Designing a nanobody against a bacterial resolvase

The target is a bacterial resolvase protein, possibly just one domain of it: MANIGYARVSSREQHLDMQLTALRDKGCQTIFQEKVSGIRQRPELEKCLSFLREGDTLVVYKFDRLGRSLKNLLEIFDSLHNRGITVQDTFSICCCQLSLCR

The starting binder is a nanobody of 122 residues: QVQLQESGGGLVQPGGSLRLSCSASGSSISDYLMGWYRQALGKQRELVANINSDGYTMYIDSVKGRFTISRDNAKNMVYLQMNSLKPEDTAVYFCNAHRPGRYYDDESDDYWGQGTQVTVSS

Here is the predicted structure of the unmutated complex.
Amino acid sequence: MANIGYARVSSREQHLDMQLTALRDKGCQTIFQEKVSGIRQRPELEKCLSFLREGDTLVVYKFDRLGRSLKNLLEIFDSLHNRGITVQDTFSICCCQLSLCR
Amino acid sequence: QVQLQESGGGLVQPGGSLRLSCSASGSSISDYLMGWYRQALGKQRELVANINSDGYTMYIDSVKGRFTISRDNAKNMVYLQMNSLKPEDTAVYFCNAHRPGRYYDDESDDYWGQGTQVTVSS
Repeated sequence: MANIGYARVSSREQHLDMQLTALRDKGCQTIFQEKVSGIRQRPELEKCLSFLREGDTLVVYKFDRLGRSLKNLLEIFDSLHNRGITVQDTFSICCCQLSLCR
Repeated sequence: QVQLQESGGGLVQPGGSLRLSCSASGSSISDYLMGWYRQALGKQRELVANINSDGYTMYIDSVKGRFTISRDNAKNMVYLQMNSLKPEDTAVYFCNAHRPGRYYDDESDDYWGQGTQVTVSS
């Protein structure tokens, strides 16, 4: 059971650092990273989704890093749910639980 | 380090079958995401199938129902059973072992074999 991070940037190094910091703060020691804009091909996401095990948690900075559309995002959620894999983003939990958001 | 060596390729008629083997040495593959990729002449290498350390498998649509990936961690082996072969399956097939890097060291472990040729023609 592990927190596995996925980060994707399209343009700026500063935005990658923010994503990596937020993912690390959620306890992600293993982070799949892509430095591609837009996306026909997301080979690291494909590897990430295949690597995950039952009981793991996939953590993303925001859900828009994970899906290309609402339909695509829901398909990914469904697949991971059926495999016993939890999906979270960094915003909804961080601000509710800890003063670190301050 | 992990060293990978593929075997089992060859020439086969359409509708035939082949079983590819990938022998790993140097280190255990039990923690790796193992995969088979293929590269047809003049094309980019593409994923065919993956199998994770728990045995979860993923296939591209064009091979679902025809190809079966499996692993034997005790023997340090990965296999690809290829049935109902078609001419479009002709390619060099590569074994891959992948393990993501840690956050502070973003280099993943990514090892490749030399490849084995599969040719499907009448």

The site includes the target's helix residues D17, L20, T21, R24, E44, E46, K47, S50, F51 and R83, strand residues I31, F32 and Q33, and loop residues Q29, T30, L52 and R53. Numbering runs sequentially along each chain and follows no antibody scheme. All structures and binding outcomes here are predictions, with no experimental measurements behind them. Every mutation is in the binder, and each design is compared with the parent, the best design up to that point.

In CDR3, the binder's P100 rests against the target's T30, F32 and F51. What does P100F do? It underperforms the parent by a wide margin in silico and is discarded. The model finds no reliable way to place this binder on the target. Although phenylalanine could pair with aromatic neighbours, it may be too bulky here, and the loop also loses the backbone restraint that proline supplies.

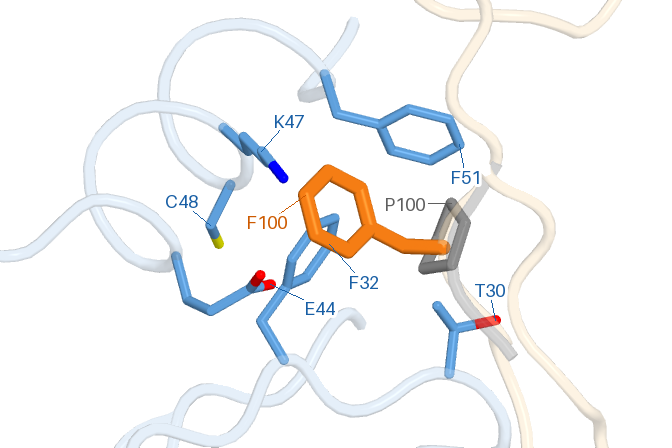
P100F laid onto the parent's pose near target T30, F32 and F51, with the old side chain gray, the new one orange and target residues blue. These views use one predicted model apiece and draw its polar contacts as dashes; the text follows the consensus of the predictions, so the two can differ.

The ring of Y56, in CDR2, lies against the target's R83. How does Y56E fare? This design is much less likely to bind, by the model, and has no dependable pose, so Y56 stays. Glutamate offers a charge opposite to that of arginine, but the contact probably relies on the broad, flat surface of a ring.

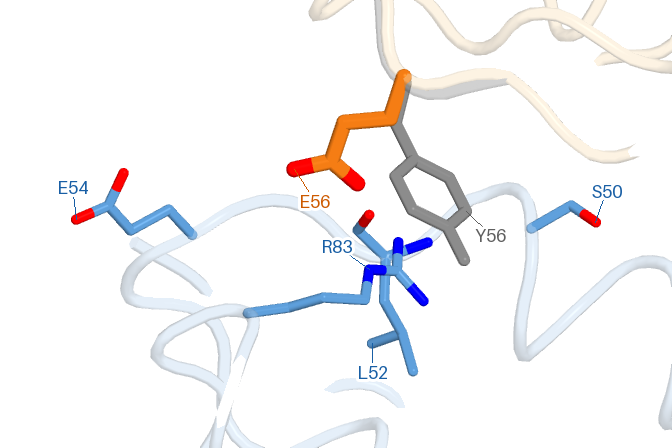
Y56E laid onto the parent's pose, with target S50, L52, E54 and R83.

The binder's H98, in CDR3, contacts the target's K47. What follows from H98Y? It outperforms the parent in silico and takes its place. Y98 keeps the K47 contact and also reaches the target's F32, while the binder's L33 loses touch with K47 and its N50 no longer packs against target S50. The larger ring probably helps by covering both an aromatic neighbour and the hydrocarbon stem of the lysine.

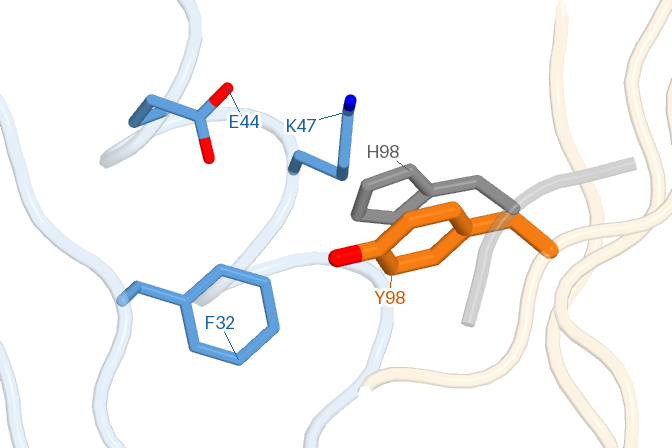
H98Y with target F32, E44 and K47.

In CDR2, D54 only grazes the target's R53 by some measures of the interface, though it leans on it in the parent, and M58 scarcely meets target S50. In CDR3, R102 lies against the target's Q29, and D106 has no lasting partner. What happens with D54G+M58K+R102T+D106T? The set is expected to enhance affinity and becomes the parent. K58 forms a salt bridge with the target's E46, and T102 keeps the Q29 contact. G54 only brushes R53, T106 has no stable contact, and the binder's L33 regains K47. The new charge pair is a plausible contributor, but no single mutation can be credited when all four arrive together.

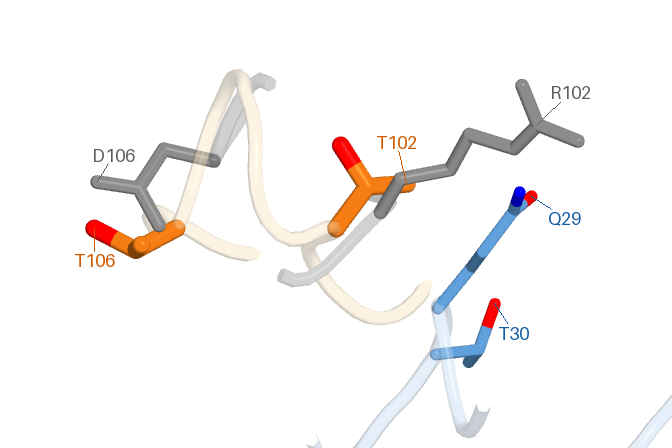
The R102T+D106T part of the design, with target Q29 and T30.

P100 still sits against the target's T30, F32 and F51. What is the effect of P100D? The design falls far short of the parent in silico and is dropped, with no convincing placement on the target. Burying a carboxylate beside two phenylalanines is likely to be costly. Since a large aromatic residue also fares poorly here, the position seems to need proline's compact, nonpolar ring, its hold on the backbone, or both.

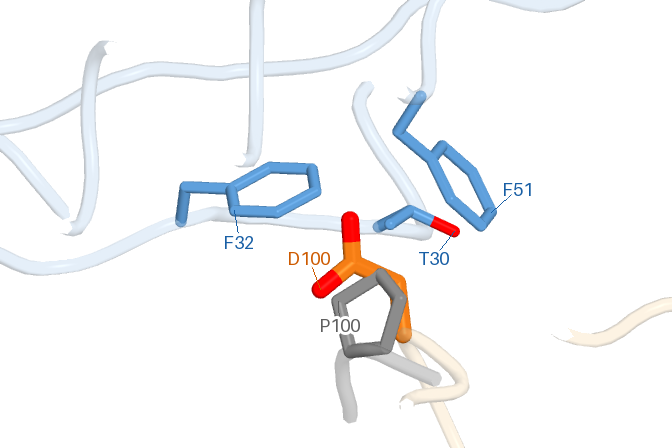
P100D laid onto the parent's pose, with target T30, F32 and F51.

The binder's N52, in CDR2, hydrogen bonds to the backbone of target S50 and L52 and packs against target F51. How does N52T compare? It is expected to reduce affinity sharply and is not kept. No trustworthy complex emerges. Threonine is polar too, but it is shorter and branched, so it probably cannot reproduce the hydrogen bonds of the asparagine amide.

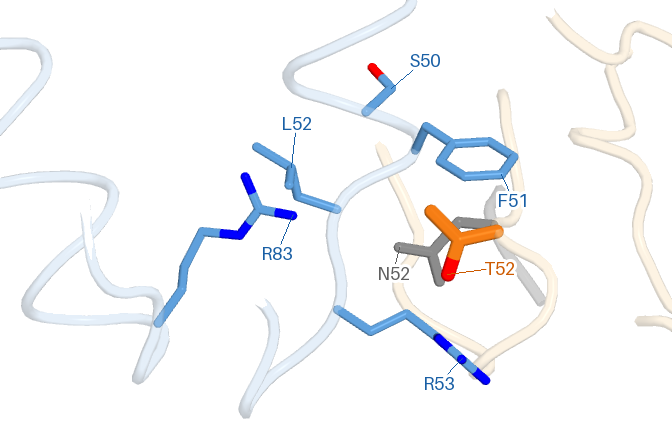
N52T with target S50, F51, L52, R53 and R83.

With N52 still bonded to the target's backbone beside F51, what does N52Y do? This design is also far less likely to bind, by the model, which cannot settle on a pose. N52 remains. A tyrosine ring would be hard to fit so close to the target's main chain. With both a shorter and a larger replacement faring poorly, the exact reach and geometry of the amide appear to matter.

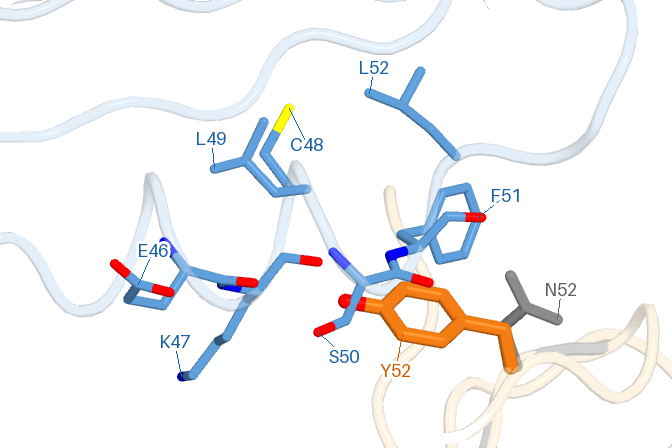
N52Y laid onto the parent's pose, with target residues E46 through L52.

D31, in CDR1, makes only glancing contact with the target's F51. What comes of D31M? It performs about the same in silico, and the parent stands. M31 skims the target's F51 and R53 without settling against either. This position probably lies too far out on the rim for a nonpolar side chain to bury much surface.

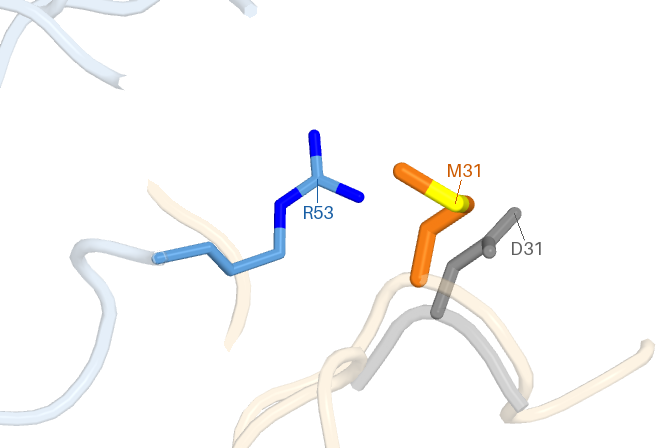
D31M with target R53.

In the current parent, Y98 packs against the target's F32 and K47 and also hydrogen bonds to its E44. How does Y98F fare? Predicted affinity is essentially unchanged, and Y98 is retained. F98 preserves both packing contacts but has no hydroxyl to offer E44. This suggests that the ring does most of the work and that the hydrogen bond adds little.

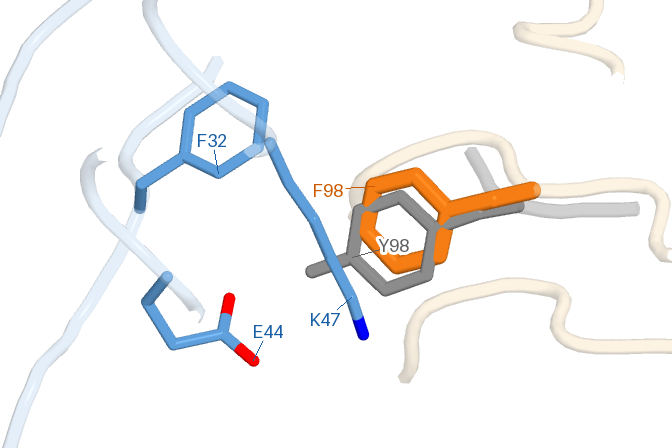
Y98F with target F32, E44 and K47.

The binder's D31 remains at the fringe of target F51. What about D31L? The design is about as likely to bind as the parent, by the model, and is not adopted. L31 makes the same faint contact with F51. Aspartate, methionine and leucine all perform alike, as would be expected of a side chain that contributes little to the interface.

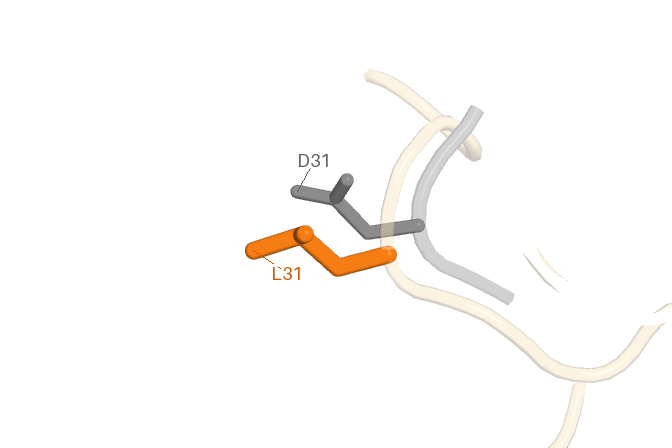
D31L, with no target residue near enough to be drawn.

The binder's L33, in CDR1, lies against target K47 and S50, and its N50 hydrogen bonds to that same serine. N52 holds the target's backbone, while G101, in CDR3, lightly meets target Q29, T30 and I31. What does L33V+N50L+N52D+G101A do? It underperforms badly in silico and is set aside, with no reliable pose to inspect. The set shortens a packing side chain, removes hydrogen bond donors at 50 and 52, and adds a methyl group near the target's strand. The other results at 52 make N52D a suspect, but the four effects cannot be separated.

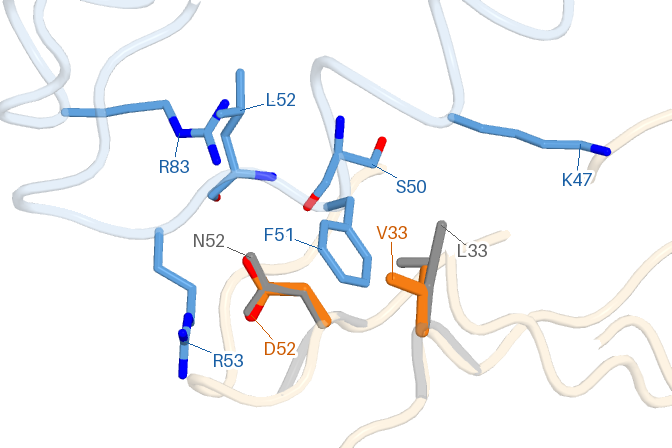
The L33V+N52D part of the design laid onto the parent's pose, with target K47, S50, F51, L52, R53 and R83.

L33 packs against the target's K47 and S50 in the parent. What is the effect of L33I alone? A large drop in affinity is expected, and L33 stays. The model yields no credible complex. Isoleucine matches leucine in size and is similarly hydrophobic, but it branches closer to the backbone, so shape is the likely issue. Valine branches in the same way and may have contributed to the previous result.

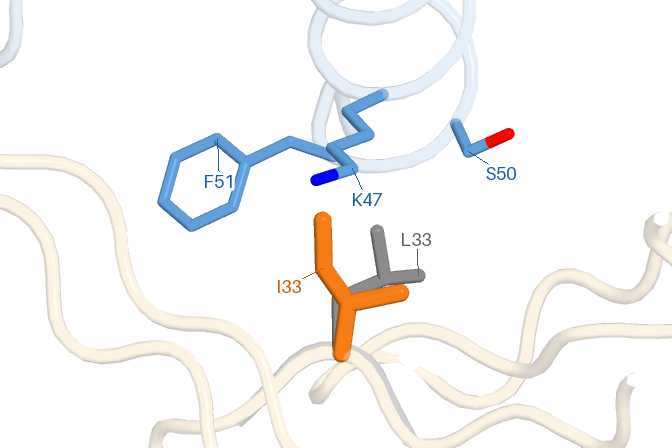
L33I with target K47, S50 and F51.

S108, in CDR3, has no persistent contact with the target. How does S108P fare? The design is more likely to bind, by the model, and becomes the parent. P108 has no lasting target partner either, so contacts do not explain the gain. Proline might stiffen the loop in a useful shape, though that is only a guess.

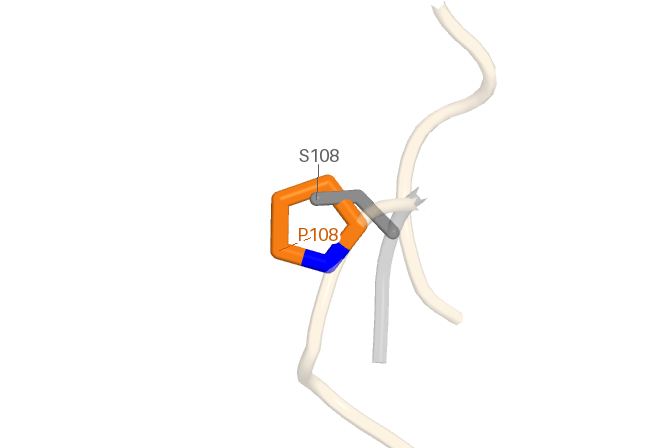
S108P, with no target residue close enough to appear.

In this parent, the binder's T106 rests against the target's Q33. What follows from T106R? It is expected to enhance affinity and is carried forward. R106 makes a salt bridge with the target's D17 and packs against its L20, while the binder's Y103 loses a backbone hydrogen bond with target Q29. Arginine probably suits this spot because its long stem can cover a nonpolar residue while its charged tip reaches an acidic one.

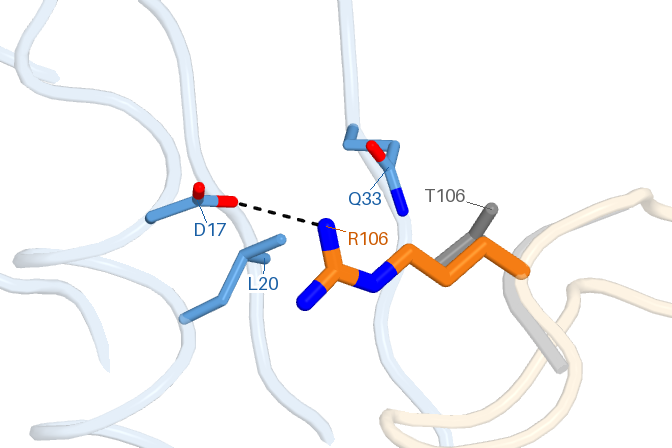
T106R with target D17, L20 and Q33.

The binder's Y98 still lies against target F32 and K47, with its hydroxyl bonded to target E44. What does Y98E do? It underperforms in silico, so the parent is kept. E98 packs against K47 and forms a salt bridge with it, but loses F32 and brings a negative charge close to E44. The lost ring contact and the repulsion probably outweigh the new charge pair.

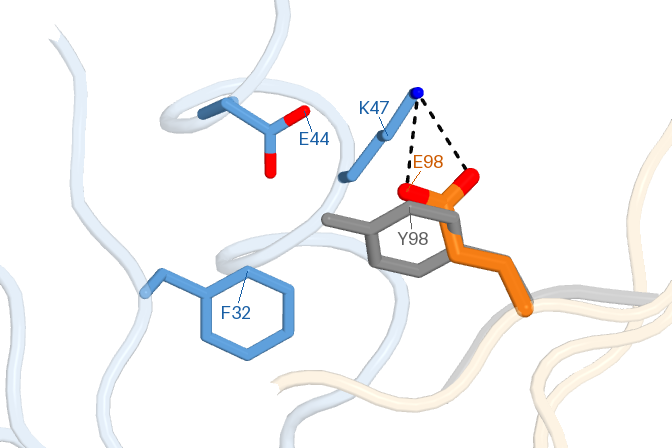
Y98E with target F32, E44 and K47.

The binder's S53, in CDR2, has only a marginal contact with the target's R53. How does S53G compare? It is level with the parent in silico and is not taken up. G53 remains just within reach of R53, which suggests that the serine side chain adds little.

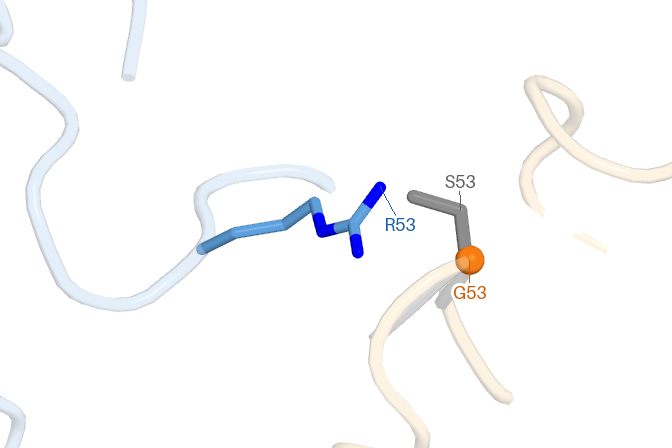
S53G with target R53.

The best design overall carries H98Y, D54G+M58K+R102T+D106T, S108P and then T106R. It far outperforms the starting nanobody in silico, and its interface is predicted with confidence. Its sequence is: QVQLQESGGGLVQPGGSLRLSCSASGSSISDYLMGWYRQALGKQRELVANINSGGYTKYIDSVKGRFTISRDNAKNMVYLQMNSLKPEDTAVYFCNAYRPGTYYDREPDDYWGQGTQVTVSS

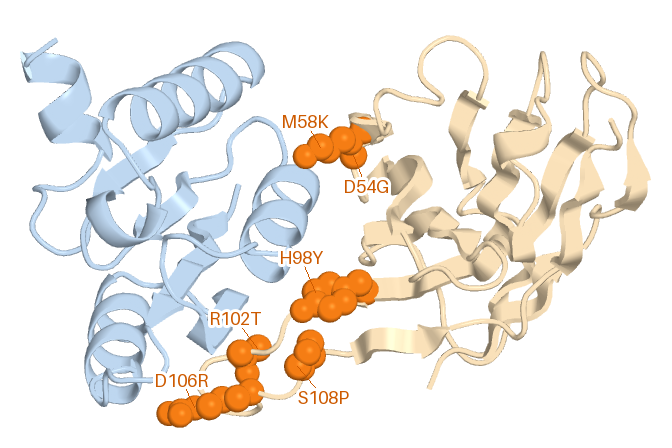
The whole final complex, with the target pale blue, the binder pale orange and side chains that differ from the start shown as orange spheres.

The predictions favor a binder that fits closely around the target's F32, K47, S50 and F51. That means leucine at binder position 33, asparagine at 52 to bond with the backbone from target S50 to L52, and proline at 100 against target T30, F32 and F51. Aromatic rings are favored at 56, against target R83, and at 98, where tyrosine and phenylalanine serve about equally.

Around this core, the predictions favor arginine at 106 for the target's D17 and L20, and proline at 108 for reasons the contacts leave open. Lysine at 58 pairs with target E46, though its benefit is never tested alone. The modelled interface also has binder N50 bonded to target S50, G101 paired through its backbone with target I31, T102 against target Q29, and Y103 against target L20 and R24.

Binder positions 31 and 53 tolerate the changes tried but gain nothing from them. The predictions argue against acidic residues at 56, 98 or 100, even where a positive target residue is nearby, and against a bulky ring at 52 or 100. They also disfavor swaps at 33 and 52 that look conservative but alter the side chain's shape.